# Editing a nanobody against a jacalin-like lectin domain

The target was a jacalin-like lectin domain-containing protein from Pontibacter.

Target sequence: MELLHWKQENLTSRKYTVSDENGVVGALAFKGWASNDADFSSERINLYFQRKGWLQHDVTICFKDEVIGMSKTSGFGKTTTTLVTGEQFTFGGKASDSSRDLFDEAGSSLMHFEQGSFSNSIGRISIARDIPELTKLLLVATGLYFKHLSQ

Starting nanobody, numbered sequentially: EVQLVESGGGLVQPGGSLRLSCAASGFTFSSYVMSWVRQAPGKGLEWIGVIRKDGDAVYNPSLKSLVTISRDNSKNTLYLQMNSLRAEDTATYYCARPPSSLEAFFGKGADIWGQGTTVTVSS

Predicted complex (target, then binder):
Amino acid sequence: MELLHWKQENLTSRKYTVSDENGVVGALAFKGWASNDADFSSERINLYFQRKGWLQHDVTICFKDEVIGMSKTSGFGKTTTTLVTGEQFTFGGKASDSSRDLFDEAGSSLMHFEQGSFSNSIGRISIARDIPELTKLLLVATGLYFKHLSQ
Amino acid sequence: EVQLVESGGGLVQPGGSLRLSCAASGFTFSSYVMSWVRQAPGKGLEWIGVIRKDGDAVYNPSLKSLVTISRDNSKNTLYLQMNSLRAEDTATYYCARPPSSLEAFFGKGADIWGQGTTVTVSS
């Protein structure tokens, strides 16, 4: 199990920093004051999230202007992300709390996103098992993206 | 030998429809995720969509209203139905078997590429 921390830079900020025991591993920043487009930056990979489509349910995940994944949100708040590799992950949570999980195709939780006890601006990401680094960073960014949109 | 062979390309008028086929051989087709990718003249590769083993497909949202991906595992064939075609859909269309990781995807794009079939949308 791996533990990461997320932090929203301030109450009006649309930027999230993710860190581990060695420091910052990445940051998610939403564009402008009202856009649902966002950049995730890290040493290993930079991603661009773009809200697409008529229904506001489609989000493209891009690397260097190339679509590498796509997320769709159902009417019940369940978001499924499919990568160009065909790998599929589901983001969702319990209706009764603010925590969210990313599930693998077998329905097992890979990542658990939660808020801290003292502030809505900080929290943790618990990673249940080893995930290849680039996929891990993409899933961390994706989970924070949709957690932000659910607020 | 592992092969992907596309067919069905050609000239079509704007607003028209076209169905592309991809014949797969040399591997157990039903066990693999498959994808369609296109390349317009002078442009980079554009992912169209990916279809999972059970037939569930996910599309590039900029193309979703234009395309349907399907597969027939009993015939080892992947299909791309395209509708309401526009001049900007002129491209070479590739059938591909994507790799199983993003690391491999960034290295080579796919484990197997077809030769491509050309679609020209013109009046």

All structures and outcomes below are computed predictions, with no experimental test behind them.

## CDR2, CDR3 and the target's T85–Q88 stretch

The first mutant, R52Y with S100K, ranked higher and became the working design. In the binder's CDR2, tyrosine kept arginine's hydrogen bond to the target's G86 backbone and its contact with Q88, and lay against G86, but gave up a salt bridge to target E105. Binder position 100 stayed peripheral. Neither edit can be credited alone.

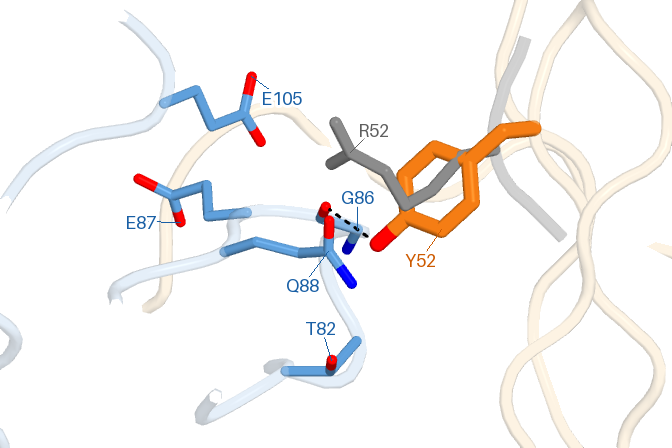
R52Y near target G86, Q88 and E105, with the old side chain gray, the new one orange and target residues blue. These views use one predicted model apiece and draw its polar contacts as dashes; only those that persist from model to model count as bonds in the text.

With P99I and K100R, predicted binding was much weaker. R100 gained a salt bridge to target E105 and a hydrogen bond to the T85 backbone, while binder L102 left target L83. These contacts hardly explain the drop; perhaps proline had helped shape CDR3.

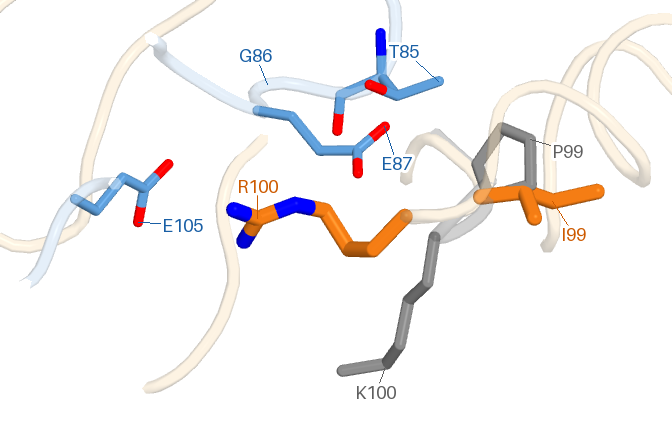
K100R and P99I beside target T85, E87 and E105.

V58N with E103H ranked far lower, and the binder shifted. Its E103 had hydrogen-bonded to the backbone of target E133 and L134, whereas histidine only grazed L134. N58 exchanged target T82 for V67. A carboxylate suits the exposed backbone amides at the start of a helix, so losing it may have been costly.

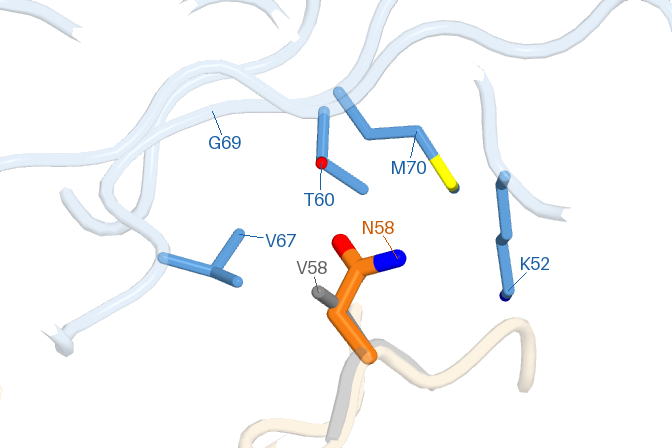
V58N near target V67 and M70, with the old binder laid onto the new pose.

## The target's E133 helix and V84 loop

Combining Y52V, Y59R and E103D made the modelled interface deteriorate. Aspartate still held the start of the helix, hydrogen-bonding to target L134 and T135, and R59 remained marginal. Valine, however, lost tyrosine's bond to target G86 and its contact with Q88, making that edit a plausible cause.

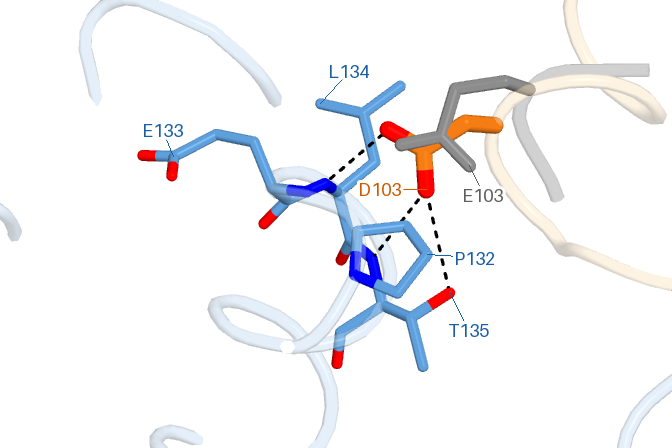
E103D beside target P132, E133, L134 and T135.

The V50A and P98W mutant ranked far lower and could not be placed reliably on the target. Binder P98 had rested against target T85, while V50 only skimmed the surface nearby. Tryptophan may have been too bulky for proline's place, but there were no dependable new contacts to check.

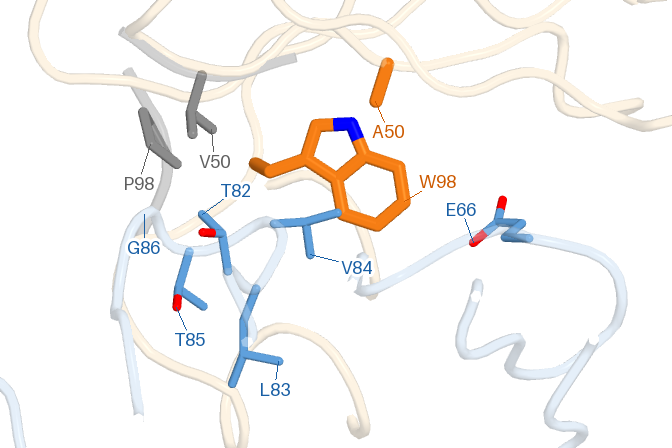
P98W and V50A near target T82, V84, T85 and G86.

V33Q, K100N and E103F together were predicted to bind far more weakly, again with no trustworthy placement. Of the replaced binder residues, only E103 had made substantial contact. A phenyl ring cannot accept its hydrogen bonds from the target helix, which may account for some of the loss.

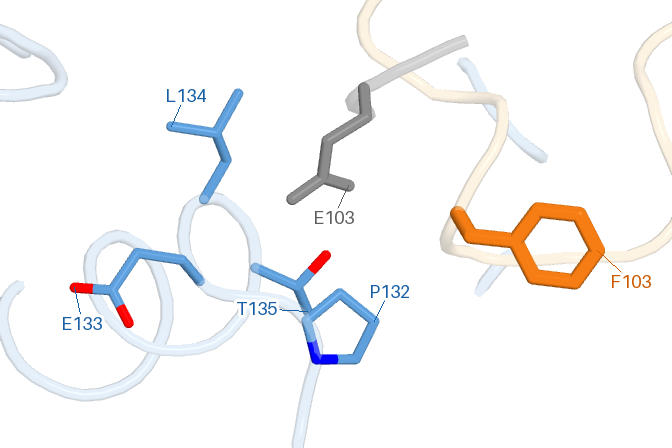
E103F near target P132 to T135, with the mutant laid onto the earlier design's pose.

## The hydrophobic surface around target I68

After P99H, L102V and F106W, the modelled interface deteriorated sharply. W106 kept phenylalanine's partners, target I45, F63, I68 and L134, and added L47 and L138. V102 traded target L134 for T135 and formed a backbone hydrogen bond to E87. The contacts leave the result unexplained, although binder P99 had once more been replaced.

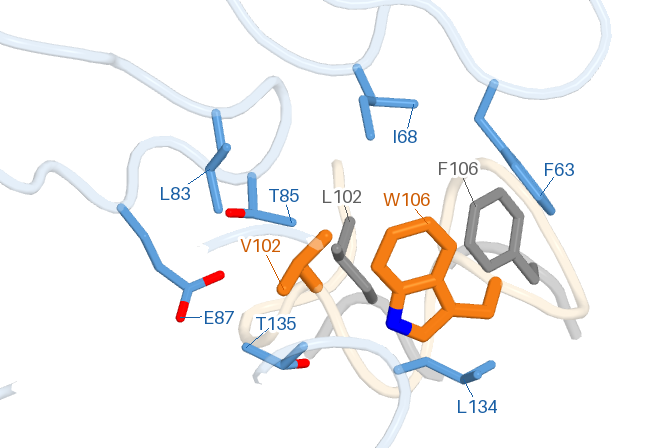
F106W and L102V among target F63, I68, L83, E87 and L134.

Y52R, K100F and F105L made predicted binding much weaker. R52 recovered its salt bridge to target E105, and binder L105 touched target I68 as well as V84. F100 found no lasting partner, and binder V58 lost target M70. An exposed ring at 100 or a missing one at 105 could have been responsible.

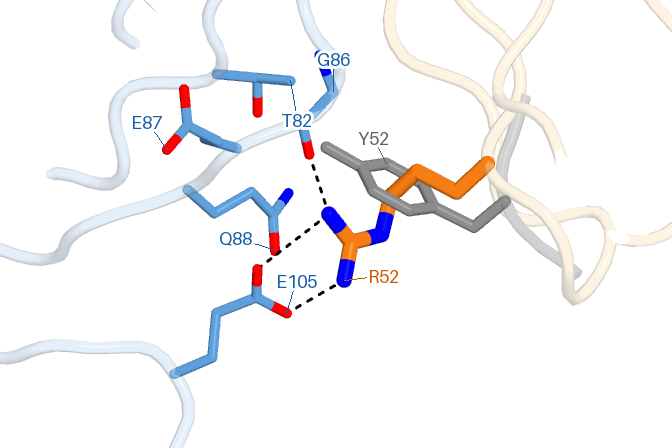
Y52R beside target G86, Q88 and E105.

The mutant carrying V50W, L102I and G107N was predicted to bind more tightly and became the working design. Where valine had scarcely reached, W50 lay against target L83 and V84 and hydrogen-bonded to the V67 backbone. I102 kept target L83 and L138, traded L134 for T85 and T135, and bonded through its backbone to E87. N107 made only glancing contact. The binder shifted, costing Y52 its bond to target G86, but burying more hydrophobic surface may have outweighed that.

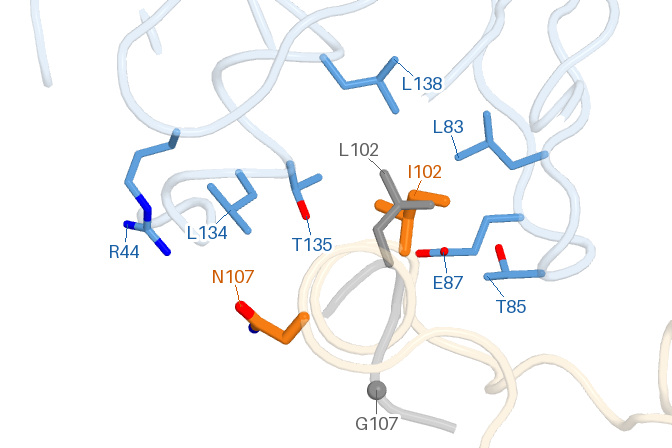
L102I and G107N near target R44, L83, E87, T135 and L138.

W50V, D54N and F106L ranked lower. Valine kept only target V84 among tryptophan's partners, and binder position 54 stayed out of contact. F106 had spanned target I45, L47, F63, I68, L134 and L138, but leucine reached just F63 and L134. Both smaller side chains probably left hydrophobic surface uncovered.

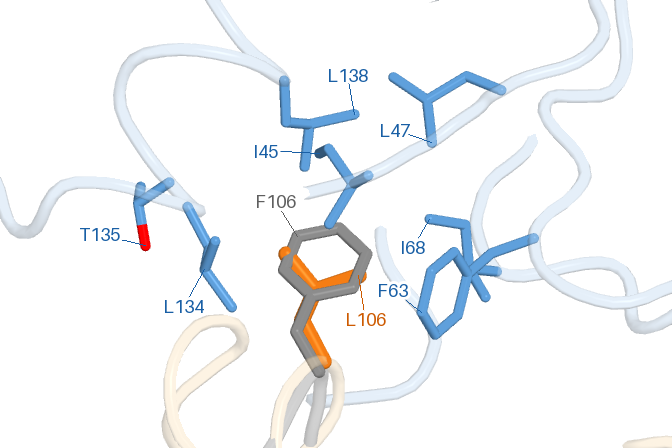
F106L among target I45, L47, F63, I68, L134 and L138.

With P98Y, P99R and E103F, the design ranked far lower, and its position on the target became uncertain. Binder P98 had touched target V84, and E103 had hydrogen-bonded to L134 and T135. Removing both prolines may have loosened CDR3 just as it lost its polar anchor.

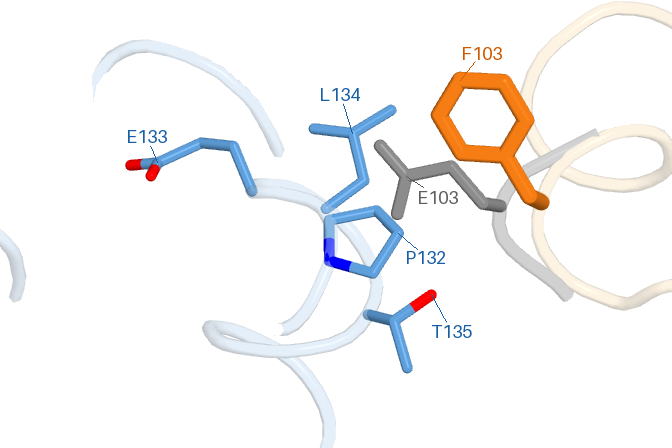
E103F beside target P132, L134 and T135.

I102L, F105M and F106R gave much weaker predicted binding, and the binder moved. L102 lacked the backbone bond to target E87, and M105 lost target V84. R106 hydrogen-bonded to the target's R44 backbone but retained only F63 and L134 from the ring's partners. A charged side chain is probably a poor match for so oily a patch.

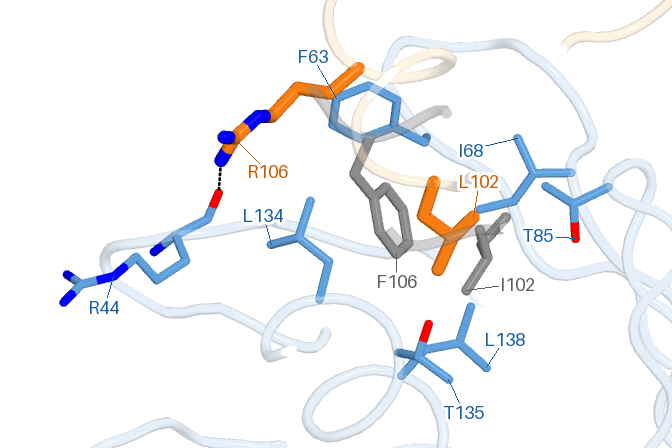
I102L and F106R near target R44, F63, I68 and L134.

## CDR1, CDR2 and the target's T82–Q88 segment

With V33A, Y52R and S101T, the modelled interface improved, and all three edits entered the working design. Tyrosine had been left touching only target T82. Arginine kept that contact, reached Q88, hydrogen-bonded to the G86 backbone and formed the salt bridge to E105. A33 met target T85 instead of V84, while T101 stayed peripheral. Y52R had earlier appeared in a much lower-ranked mutant, so its value may depend on the pose and accompanying edits.

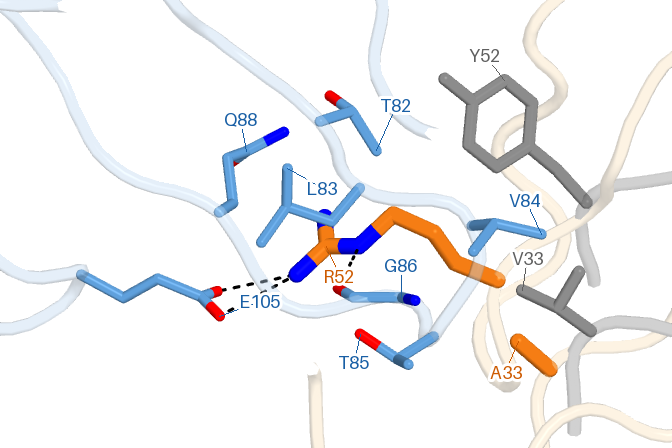
Y52R and V33A beside target T82, T85, G86, Q88 and E105.

S35A with R52Q was predicted to bind more weakly. Glutamine retained target T82 but lost Q88, the G86 hydrogen bond and the E105 salt bridge. Since binder S35 had only brushed target V84, the loss of arginine's reach and charge seems the likelier cause.

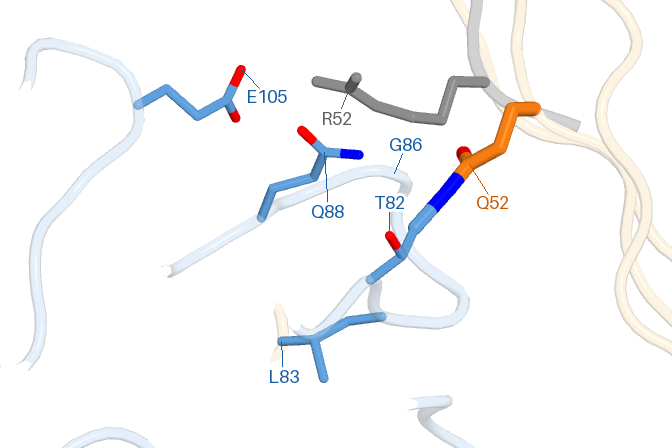
R52Q near target T82, G86, Q88 and E105.

Pairing R52L with I102Y made the modelled interface deteriorate greatly. Leucine likewise kept only target T82. Y102 preserved most of isoleucine's contacts, exchanging target T135 for L134, but the binder shifted and its W47 left target V67 and M70. The larger ring may have added to the cost of removing arginine.

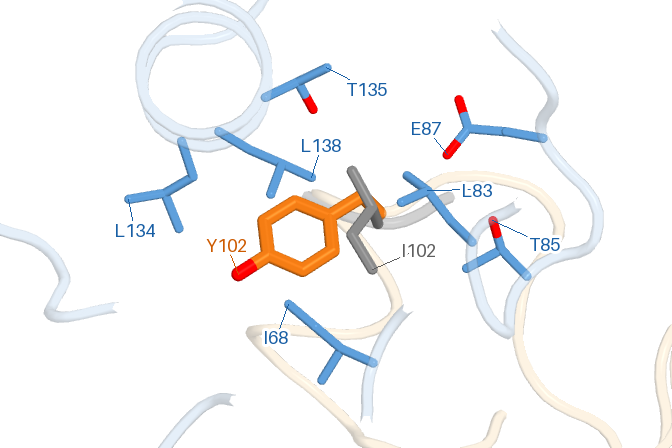
I102Y among target I68, L83, E87, L134 and L138.

A33L, S35Y and Y59P ranked lower. L33 spread across target V84, T85 and G86, Y35 reached V84, and P59 stayed marginal. Meanwhile, binder W50 lost a hydrogen bond to the target's L83 backbone, and binder R52 and V58 both left target T82. Extra bulk in CDR1 may have displaced useful CDR2 contacts.

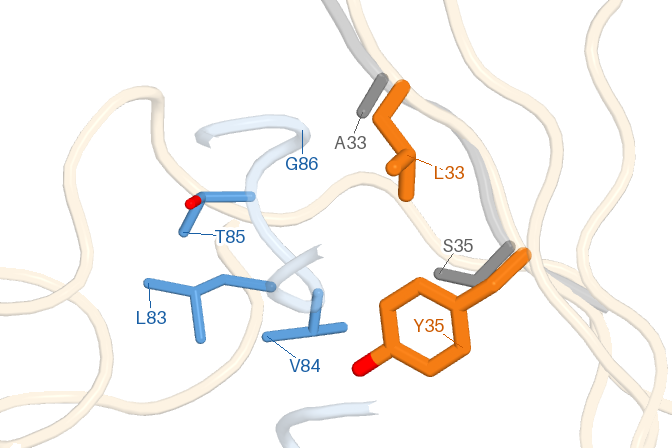
A33L and S35Y beside target L83, V84, T85 and G86.

For R52N with E103Y, predicted binding was weaker. Asparagine kept none of arginine's contacts. Y103 still lay against target P132 and L134 but lacked glutamate's hydrogen bonds to L134 and T135. Either polar loss could explain the result.

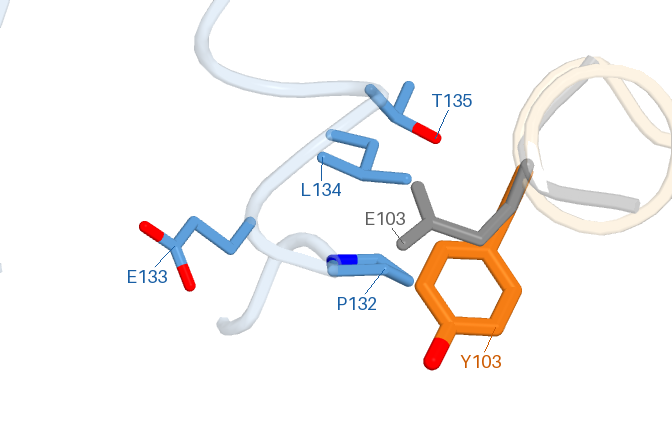
E103Y near target P132, E133, L134 and T135.

## The interface as a whole

The best design came from the V33A, Y52R and S101T mutant and ranked far higher than the start, with a confidently modelled interface. It carried V33A, V50W, S100K, S101T, L102I and G107N, with position 52 back at its original arginine.

Final sequence: EVQLVESGGGLVQPGGSLRLSCAASGFTFSSYAMSWVRQAPGKGLEWIGWIRKDGDAVYNPSLKSLVTISRDNSKNTLYLQMNSLRAEDTATYYCARPPKTIEAFFNKGADIWGQGTTVTVSS

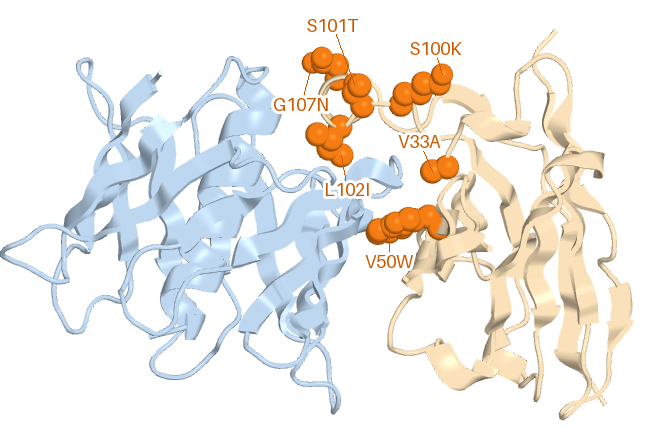
The final complex, with the target pale blue, the binder pale orange and side chains that differ from the start as orange spheres.

The predictions favor a hydrophobic core with polar anchors beside it, though edits always came in groups, so each preference is an inference. In the core, binder W50 covers target V67–G69 and T82–V84, with framework W47 against target V67 and M70. Binder I102, F105 and F106 cover the surface around target I68, with F106 extending to F63 and L134.

For the anchors, the predictions favor a carboxylate at binder 103, facing the start of the target's E133 helix, and, in the final pose, arginine at binder 52, reaching target G86 and E105. They also favor keeping binder P98 and P99 and small residues at 33 and 35. The changes to avoid are rings at 103, a smaller or charged residue at 106, and bulk added merely to gain contacts, which accompanied weaker predicted binding at 33, 35 and 106.